# Substitutions in an antibody Fv against Stutzerimonas balearica arylsulfate sulfotransferase

A glutamate met by three heavy-chain side chains distinguished this largely helical site on arylsulfate sulfotransferase from Stutzerimonas balearica.

Target sequence, possibly a single domain: MCNLYSSTDPSLYEHQTRSIRLQGAVTSVRLEREFWSILEEIAAGEGYGVPQFINQLYSEVILRRGEVGNLASLLRVVCTVYLTHGRQSARTLELLAMPARQRRGAASNAQA

Starting Fv: VH: QVQLQQSAAELARPGASVKMSCKASGYPFGFYSMHWIKQRPGQGLEWIGYISLINDDTEYNQKFRDKTTLTADKSSSTAYMQLSSLTSEDSAVYYCARQPPLLSSFQYWGQGTLVTVSA VL: QAVVTQESALTTSPGETVTLTCRSSTGAVADGHLVNWVQEKPDHLFTGLIGGTNNRLPGVPARFSGSLIGDKAALTITGAQTEDEAIYFCALEHKDIVVFGGGTKLTVL

Computed backbone of the complex, before any changes:
Amino acid sequence: MCNLYSSTDPSLYEHQTRSIRLQGAVTSVRLEREFWSILEEIAAGEGYGVPQFINQLYSEVILRRGEVGNLASLLRVVCTVYLTHGRQSARTLELLAMPARQRRGAASNAQA
Amino acid sequence: QVQLQQSAAELARPGASVKMSCKASGYPFGFYSMHWIKQRPGQGLEWIGYISLINDDTEYNQKFRDKTTLTADKSSSTAYMQLSSLTSEDSAVYYCARQPPLLSSFQYWGQGTLVTVSA
Amino acid sequence: QAVVTQESALTTSPGETVTLTCRSSTGAVADGHLVNWVQEKPDHLFTGLIGGTNNRLPGVPARFSGSLIGDKAALTITGAQTEDEAIYFCALEHKDIVVFGGGTKLTVL
């Protein structure tokens, strides 16, 4: 634990580029691998594939603001909002649904 | 499975108040918004307002601002709508519908609560 | 407050393509609006079809699509089926205010 941040697995922040069709145009999106994993989690929670989720989000931002500026930056911020509010709420729901015996072990792991 | 279970039908007198509930399950309640919609018999839909569960912000259709109060209890995953000063015009079916904060979507609706206002 | 207008009724046949429209009294729908399309079947069974103007929601058949046509929003059913007989509402979201249209009764004969 003394060097947790400096010992972060490099594969988590290796870049991965995906090609995504956005309103008829193909766009390359480059994100760290960990953010792609979070987007997969977000999209799955809504029953979406990642390209479908990104498409709807992109379309909504264009319609509300006229432009997206930097899509990769937007997606990272979306992941941060999800980690702060969405994942925490989902983990709480998961804990409440478990039997009490499992809940004690799971709650300890969640806090680590 | 996402489910929105609404409270039972209400029978009320003019001038009274009713408070109905929408109990959510199958998703992280505190991350979403809950919208409320009115449908009178043989008529279309009227949007009443929403409550955002992230920050408890509310927005109301101006027509309903003095009529309705939207609240929620995150610990029970339940949203509430109170209608006050009831008249016959408030006789309708009222729906809750979930909207995610990241996407504009009205995919999931409750089954509706019938409110009947009669003397 | 904006008034949202839809055709009151449309009739089509199985296999035909039908387009329902949604117009705002305050101007072109493209100017900062997000459009939802919702289907009502008997008995008060509401299901979302389209969110964010043009995004088909999970589990919705591929024959449904949302778009903008001129200053209106549109729901297109490509190859209508008898089970598509329903009432269709558009909902326009702008600056956190939502306005529903009056609904279009679609008959499939």
């Amino acid at each position: 634990m003394c060097n947790l941040y400096s010992s972060t697995d490099p594969s988590l922040y290796e870049h991965q580029t995906r090609s995504i069709r956005l309103q008829g145009a193909v766009t390359s999106v480059r994100l760290e691998r960990e953010f792609w994993s979070i987007l997969e989690e977000i999209a799955a929670g809504e029953g979406y594939g990642v390209p479908q989720f990104i498409n709807q989000l992109y379309s909504e931002v264009i319609l509300r603001r006229g432009e997206v500026g930097n899509l990769a930056s937007l997606l990272r911020v979306v992941c941060t909002v999800y980690l702060t509010h969405g994942r925490q709420s989902a983990r709480t729901l998961e804990l409440l649904a478990m039997p009490a015996r499992q809940r004690r072990g799971a709650a300890s792991n969640a806090q680590a | 499975q996402v489910q929105l279970q609404q409270s039972a039908a209400e029978l009320a007198r003019p001038g009274a108040s009713v408070k109905m509930s929408c109990k959510a399950s199958g998703y992280p309640f505190g991350f979403y918004s809950m919208h409320w919609i009115k449908q009178r018999p043989g008529q279309g839909l009227e949007w009443i307002g929403y409550i955002s569960l992230i920050n408890d912000d509310t927005e109301y259709n101006q027509k309903f601002r003095d009529k309705t109060t939207l609240t929620a209890d995150k610990s029970s995953s339940t949203a509430y709508m109170q209608l006050s000063s009831l008249t016959s015009e408030d006789s309708a079916v009222y729906y809750c519908a979930r909207q995610p904060p990241l996407l504009s979507s009205f995919q999931y609706w409750g089954q509706g609560t019938l409110v009947t206002v009669s003397a | 407050q904006a008034v949202v207008t839809q055709e009151s009724a449309l009739t089509t046949s199985p296999g035909e393509t039908v387009t329902l429209t949604c117009r705002s009294s305050t101007g072109a729908v493209a100017d900062g609006h997000l459009v939802n399309w919702v289907q009502e079947k008997p008995d008060h069974l509401f299901t979302g079809l389209i969110g964010g103007t043009n995004n088909r929601l999970p589990g919705v058949p591929a024959r449904f699509s949302g778009s903008l046509i001129g200053d209106k929003a549109a729901l297109t059913i490509t190859g209508a089926q008898t089970e598509d007989e329903a009432i269709y509402f558009c909902a326009l979201e702008h600056k956190d205010i939502v306005v529903f249209g009056g609904g279009t009764k679609l008959t499939v004969l």

All structures were computed, and binding changes reflect a prediction model's assessment of each interface, not measurements. Numbering is sequential along each chain. Antibody residues are marked heavy or light, and unmarked residues belong to the target. Each mutant was made from, and compared with, the incumbent, the best design at that point.

## Light Gly32Tyr

Light Gly32, in CDR-L1, formed a backbone-to-backbone hydrogen bond with Leu63. Tyrosine produced looser predicted binding than the starting design. The mutant could not be placed reliably, so its contacts offered no explanation.

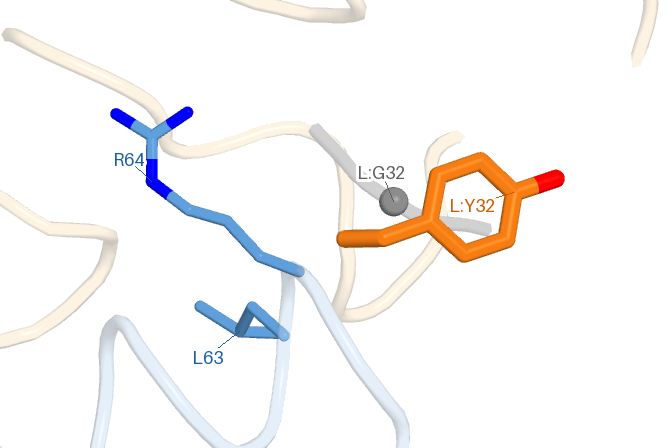
Light Gly32Tyr overlaid on the earlier pose near Leu63 and Arg64, with the old residue gray, the new orange and the target blue. Dashes in these pictures mark polar contacts in a single prediction; a bond that most other predictions lack is treated as absent in the text.

## Heavy Phe31Tyr/light Leu34Ile

Heavy Phe31, in CDR-H1, lay against Tyr82, His85 and Gly86, and light Leu34, in CDR-L1, against Glu60, Leu63 and Arg64. The mutant was expected to bind more avidly and became the incumbent. Heavy Tyr31 added Val81 and heavy Leu102 reached Leu57, while light Ile34 left Glu60 and light Arg56 lost its backbone hydrogen bond to Gln52. Broader aromatic packing may have helped, but neither substitution was tested alone.

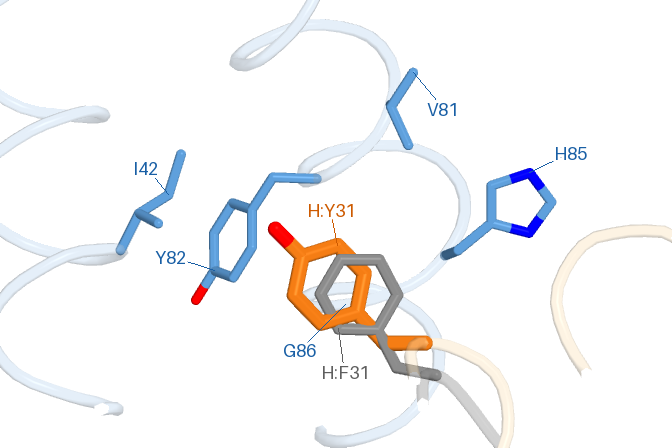
Heavy Phe31Tyr with Ile42, Val81, Tyr82, His85 and Gly86.

## Heavy Tyr32Ser

Heavy Tyr32, in CDR-H1, rested on Glu46 and hydrogen-bonded to it. Serine impaired modelled binding. It made no persistent contact, probably being too short, and new hydrogen bonds from heavy Ser104 to Glu60 and Arg64 apparently did not compensate.

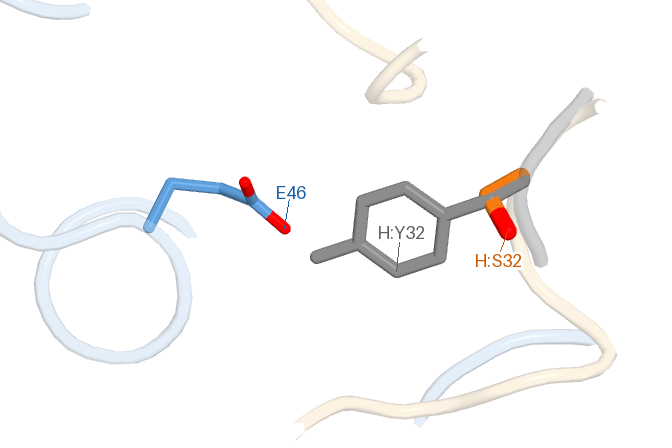
Heavy Tyr32Ser with Glu46.

## Heavy Gly30Leu

Heavy Gly30, in CDR-H1, grazed His85 and Ser89. Predicted binding with leucine was impaired. The new side chain only brushed Ser89, and heavy Leu102 lost Leu57, suggesting that the bulk disturbed the fit without adding useful packing.

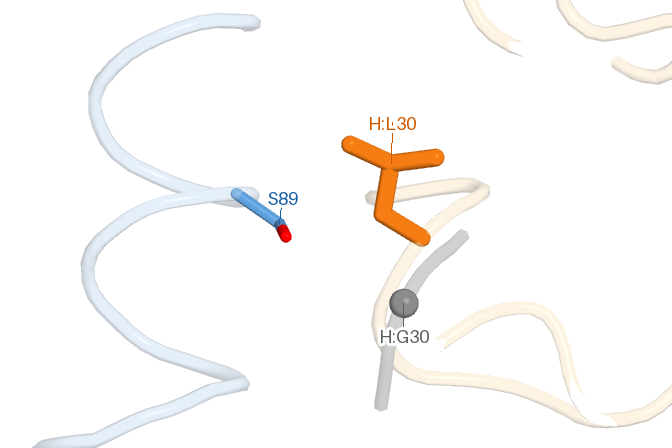
Heavy Gly30Leu with Ser89.

## Heavy Leu102Asp/light Glu93Tyr

Heavy Leu102, in CDR-H3, contacted Leu57 and Val78, while light Glu93, in CDR-L3, formed a salt bridge with Arg64. The pair was strongly detrimental to computed binding, and no reliable pose emerged. Placing a carboxylate against hydrophobic residues and removing a charge pair were both plausible causes.

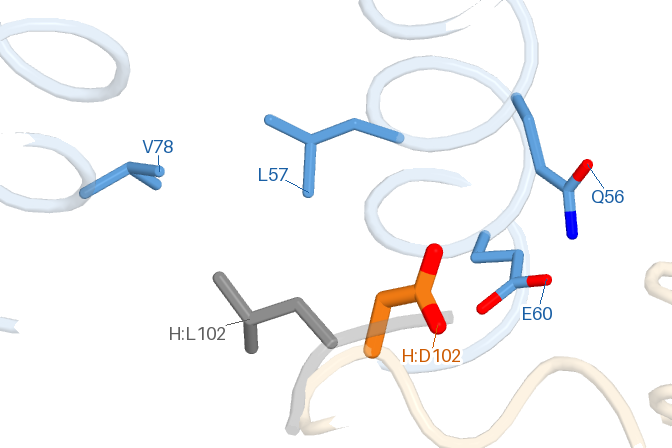
Heavy Leu102Asp overlaid on the earlier pose near Gln56, Leu57, Glu60 and Val78.

## Heavy Tyr32Leu

Heavy Tyr32 still supplied packing and a hydrogen bond to Glu46. Leucine produced looser predicted binding. It merely skimmed Ser89 in a shifted pose, where heavy Tyr31 lost Val81 and His85. Together with the serine result, this suggested that Glu46 needed both the reach and the hydroxyl of tyrosine.

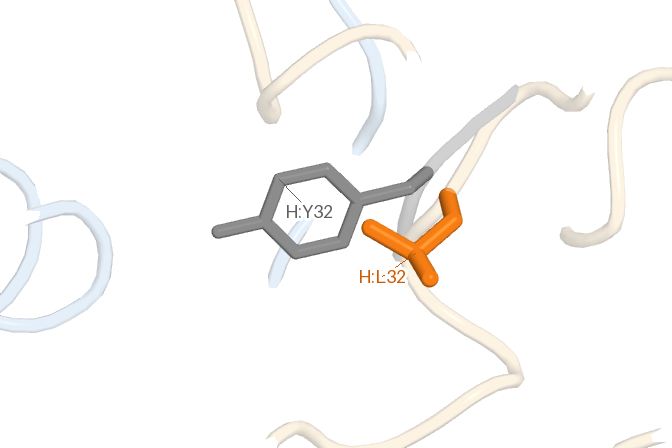
Heavy Tyr32Leu, with the old binder overlaid on the new pose.

## Heavy Leu102Phe

Heavy Leu102 sat against Leu57 and Val78. The phenylalanine mutant was expected to bind more avidly and was carried forward. Its ring met Glu46, Tyr48 and Phe53, although later models placed it on Val78 and Val81. A larger nonpolar surface probably suited this region, whatever its exact seat.

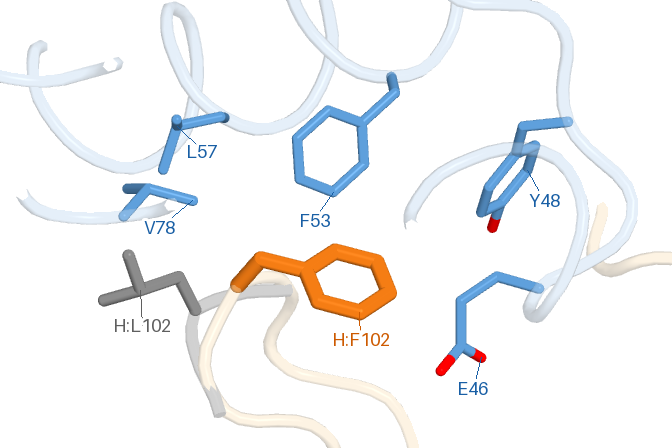
Heavy Leu102Phe with Glu46, Tyr48, Phe53, Leu57 and Val78.

## Heavy Tyr31Gly/light Ile34Phe

In the new incumbent, heavy Tyr31 covered Val81, Tyr82, His85 and Gly86, and light Ile34 touched Glu60, Leu63 and Arg64. The substitutions severely impaired modelled binding and left the pose uncertain. Loss of the heavy-chain ring, crowding by the light-chain ring, or both could have been responsible.

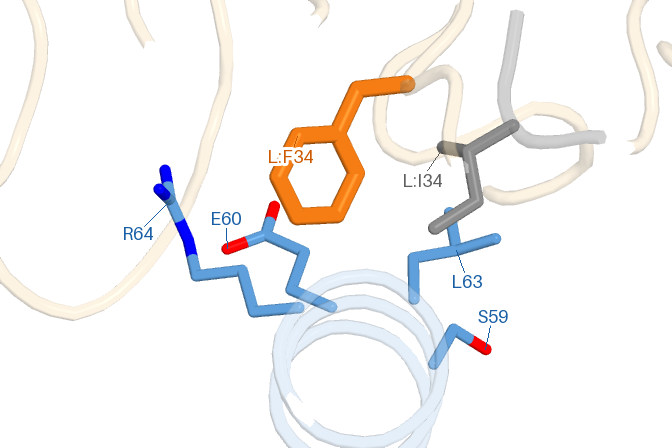
Light Ile34Phe with Ser59, Glu60, Leu63 and Arg64.

## Heavy Gln107Arg

Heavy Gln107, in CDR-H3, had no consistent target contact. Predicted binding with arginine was improved, and the substitution was kept. Heavy Arg107 hydrogen-bonded to the backbone of Glu46, its length presumably bringing a donor within reach of the carbonyl.

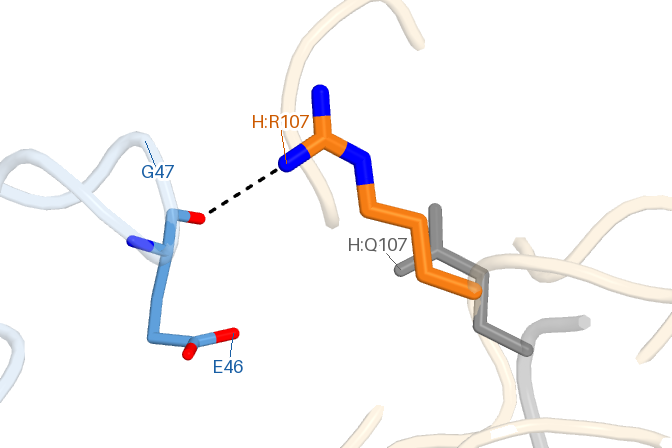
Heavy Gln107Arg with Glu46 and Gly47.

## Heavy Phe29Asn/light Leu57Phe

Heavy Phe29, in CDR-H1, made no lasting target contact, whereas light Leu57, in CDR-L2, leaned on Tyr48. The pair was detrimental to computed binding. Both new residues made only glancing contacts, the pose moved, and heavy Tyr32 released Glu46. Heavy Phe29 may have supported its loop from within, though its effect was not isolated.

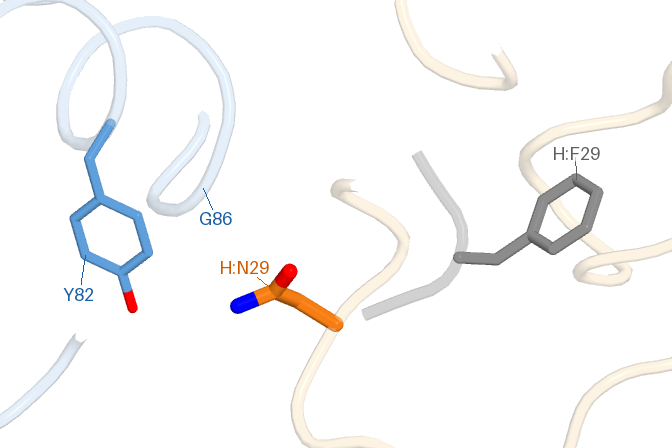
Heavy Phe29Asn near Tyr82 and Gly86, with the old binder overlaid on the new pose.

## Heavy Pro28Thr/heavy Gln99Met

Heavy Pro28, in CDR-H1, touched Gly86, and heavy Gln99, in CDR-H3, had no stable target partner. The substitutions produced tighter predicted binding, and both entered the incumbent. Heavy Thr28 kept the packing and added a hydrogen bond to the Gly86 backbone. Heavy Leu103 gained Glu46, while light Asp96 lost a salt bridge to Arg64. The new hydrogen bond was the simplest explanation, but heavy Met99, still without a partner, could have acted indirectly.

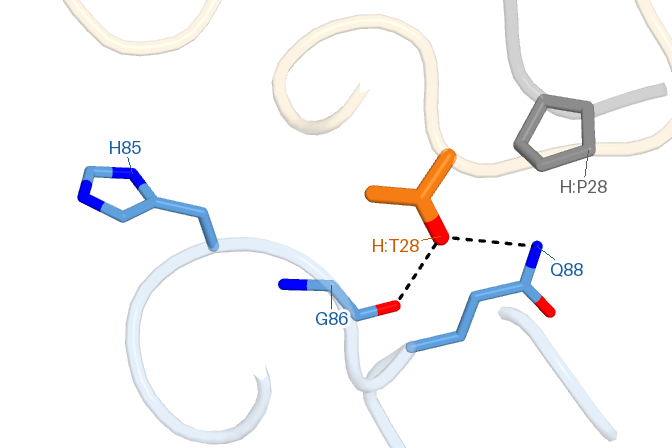
Heavy Pro28Thr with His85, Gly86 and Gln88.

## Heavy Ser104Arg

Heavy Ser104, in CDR-H3, hydrogen-bonded through its backbone to Gln56 and Glu60. The arginine mutant was expected to bind far less avidly. It retained Glu60 but lost the Gln56 bond and brought positive charge close to Arg64, while heavy Pro100 and heavy Leu103 left Glu46. Bulk and repulsion may both have contributed.

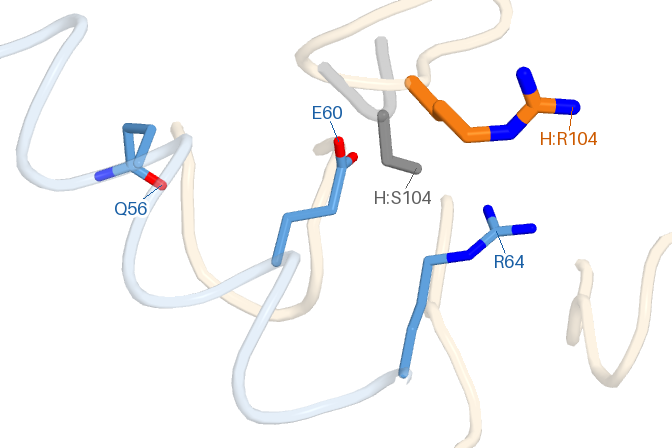
Heavy Ser104Arg with Gln56, Glu60 and Arg64.

## Heavy Arg107Lys/light His33Asn

Heavy Arg107 bonded to the Glu46 backbone, and light His33, in CDR-L1, grazed Leu63. The pair scarcely moved modelled binding, and the incumbent stood. Light Asn33 still grazed Leu63, but heavy Lys107 lost the hydrogen bond. That bond alone therefore seemed insufficient to explain arginine's advantage over glutamine, and positive charge near Glu46 may have mattered more.

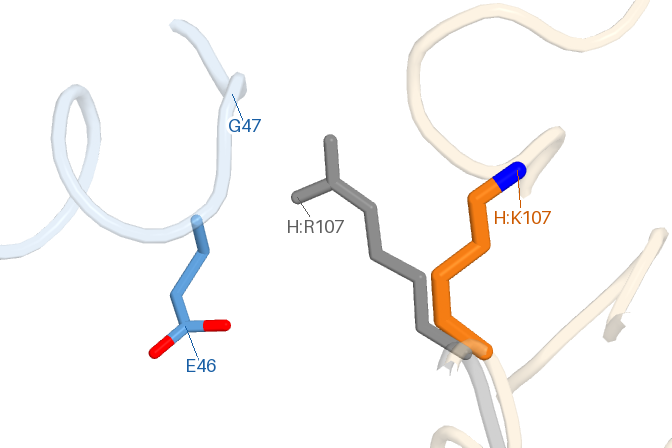
Heavy Arg107Lys with Glu46 and Gly47.

## Light Gly51Glu

Light Gly51, a framework residue, lay just within reach of Gln56. Predicted binding with glutamate was roughly preserved, and the substitution was not kept. Light Glu51 and light Asn55 gained hydrogen bonds to Tyr48. These were perhaps offset by repulsion from nearby Glu60 and loss of the bond between heavy Ser104 and Gln56.

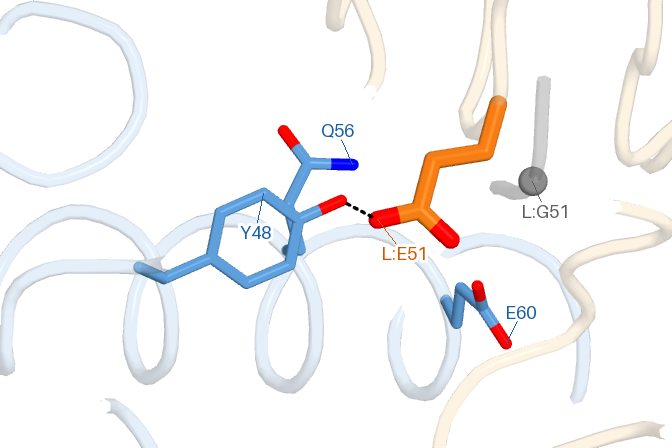
Light Gly51Glu with Tyr48, Gln56 and Glu60.

## Heavy Ser104Leu

Heavy Ser104 held Gln56 and Glu60 through its backbone. Leucine was strongly detrimental to computed binding. Both bonds survived, and only the contact of heavy Leu103 with Glu46 disappeared, which hardly explained so large an effect. Since arginine also fared badly, the position probably required a small side chain.

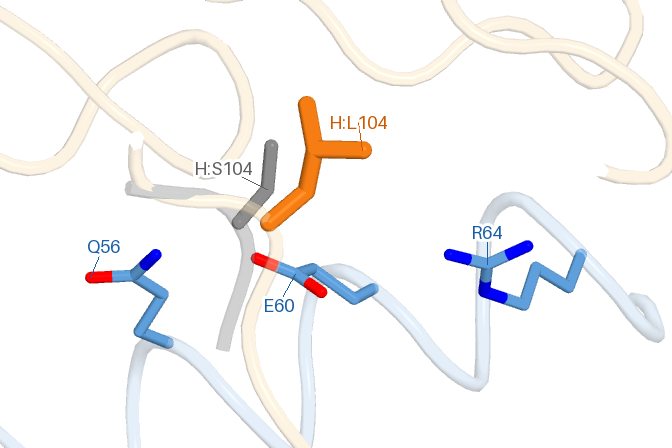
Heavy Ser104Leu with Gln56, Glu60 and Arg64.

## Heavy Arg98Asn

Heavy Arg98, in CDR-H3, formed a salt bridge with Glu46. Asparagine produced much looser predicted binding. The short, neutral residue made no sustained contact, and the pose shifted. Heavy Tyr32 and heavy Pro100 lost their packing against Glu46, although heavy Phe102 moved onto it. The salt bridge likely anchored this cluster.

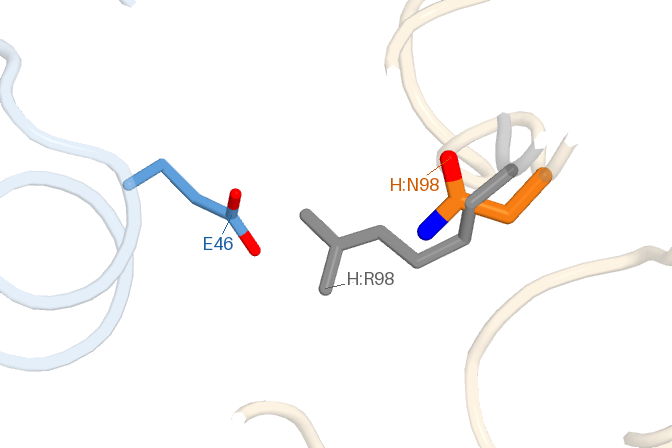
Heavy Arg98Asn with Glu46.

## Light Gly52Arg

Light Gly52, in CDR-L2, made faint contact with Gln56 and Glu60. The arginine mutant was expected to bind far less avidly. Light Arg52 hydrogen-bonded to Tyr48 and Gln56 and lay against Glu60, but heavy Tyr32 and heavy Leu103 lost packing with Glu46, and heavy Ser104 lost Gln56. The added contacts apparently came at the cost of more valuable ones.

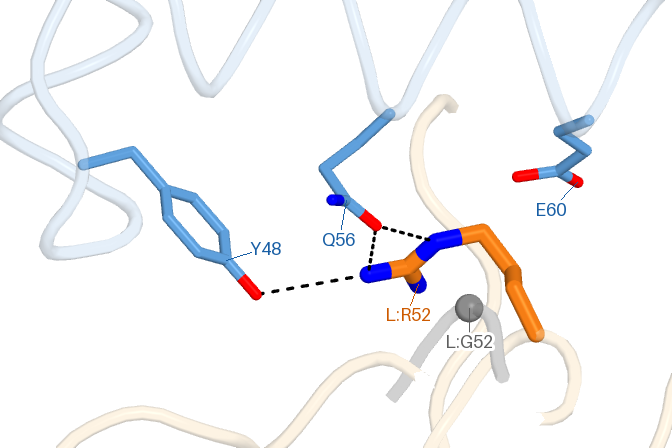
Light Gly52Arg with Tyr48, Gln56 and Glu60.

## Heavy Tyr31Trp/light Gly52Leu

Heavy Tyr31 rested on Val81, Tyr82, His85 and Gly86, while light Gly52 skirted Gln56 and Glu60. The pair greatly impaired modelled binding. Heavy Trp31 kept the same partners, and light Leu52 pressed against Gln56 and Glu60. However, heavy Phe102 lost Val81, heavy Leu103 lost Glu46 and heavy Ser104 lost Gln56. The resemblance to light Gly52Arg pointed to crowding at that position, without excluding harm from tryptophan.

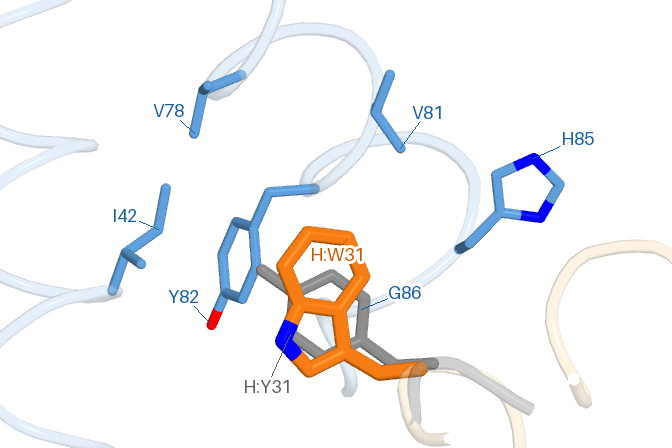
Heavy Tyr31Trp with Ile42, Val78, Val81, Tyr82, His85 and Gly86.

## The final design and the target's preferences

The best design carried heavy Pro28Thr/Phe31Tyr/Gln99Met/Leu102Phe/Gln107Arg and light Leu34Ile. It was predicted to bind far better than the starting Fv, with a confidently modelled interface.

Final Fv: VH: QVQLQQSAAELARPGASVKMSCKASGYTFGYYSMHWIKQRPGQGLEWIGYISLINDDTEYNQKFRDKTTLTADKSSSTAYMQLSSLTSEDSAVYYCARMPPFLSSFRYWGQGTLVTVSA VL: QAVVTQESALTTSPGETVTLTCRSSTGAVADGHIVNWVQEKPDHLFTGLIGGTNNRLPGVPARFSGSLIGDKAALTITGAQTEDEAIYFCALEHKDIVVFGGGTKLTVL

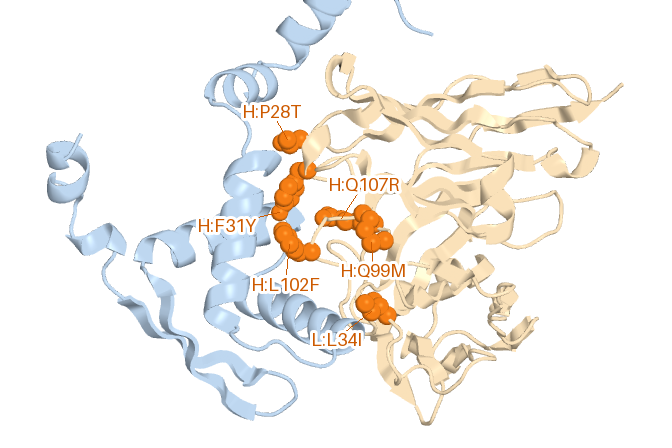
The final complex, with the target pale blue, the binder pale orange and substituted side chains as orange spheres.

The predictions favored surrounding Glu46 with a salt bridge from heavy Arg98, a hydrogen-bonding ring from heavy Tyr32 and a positive side chain at heavy 107. They favored a large hydrophobic residue at heavy 102, beside heavy Leu103, which covered Tyr48, Phe53 and Leu57. Heavy Tyr31 and heavy Thr28 suited the helix from Val81 to Gly86, and aliphatic light Ile34 and acidic light Glu93 suited the region around Arg64, although these positions were varied only in double mutants.

The predictions disfavored removing heavy Arg98 or heavy Tyr32 and, less certainly, placing an acid at heavy 102. They also disfavored bulky replacements for the small residues at heavy 30, light 32 and especially heavy 104 and light 52, even when the larger side chain made new contacts.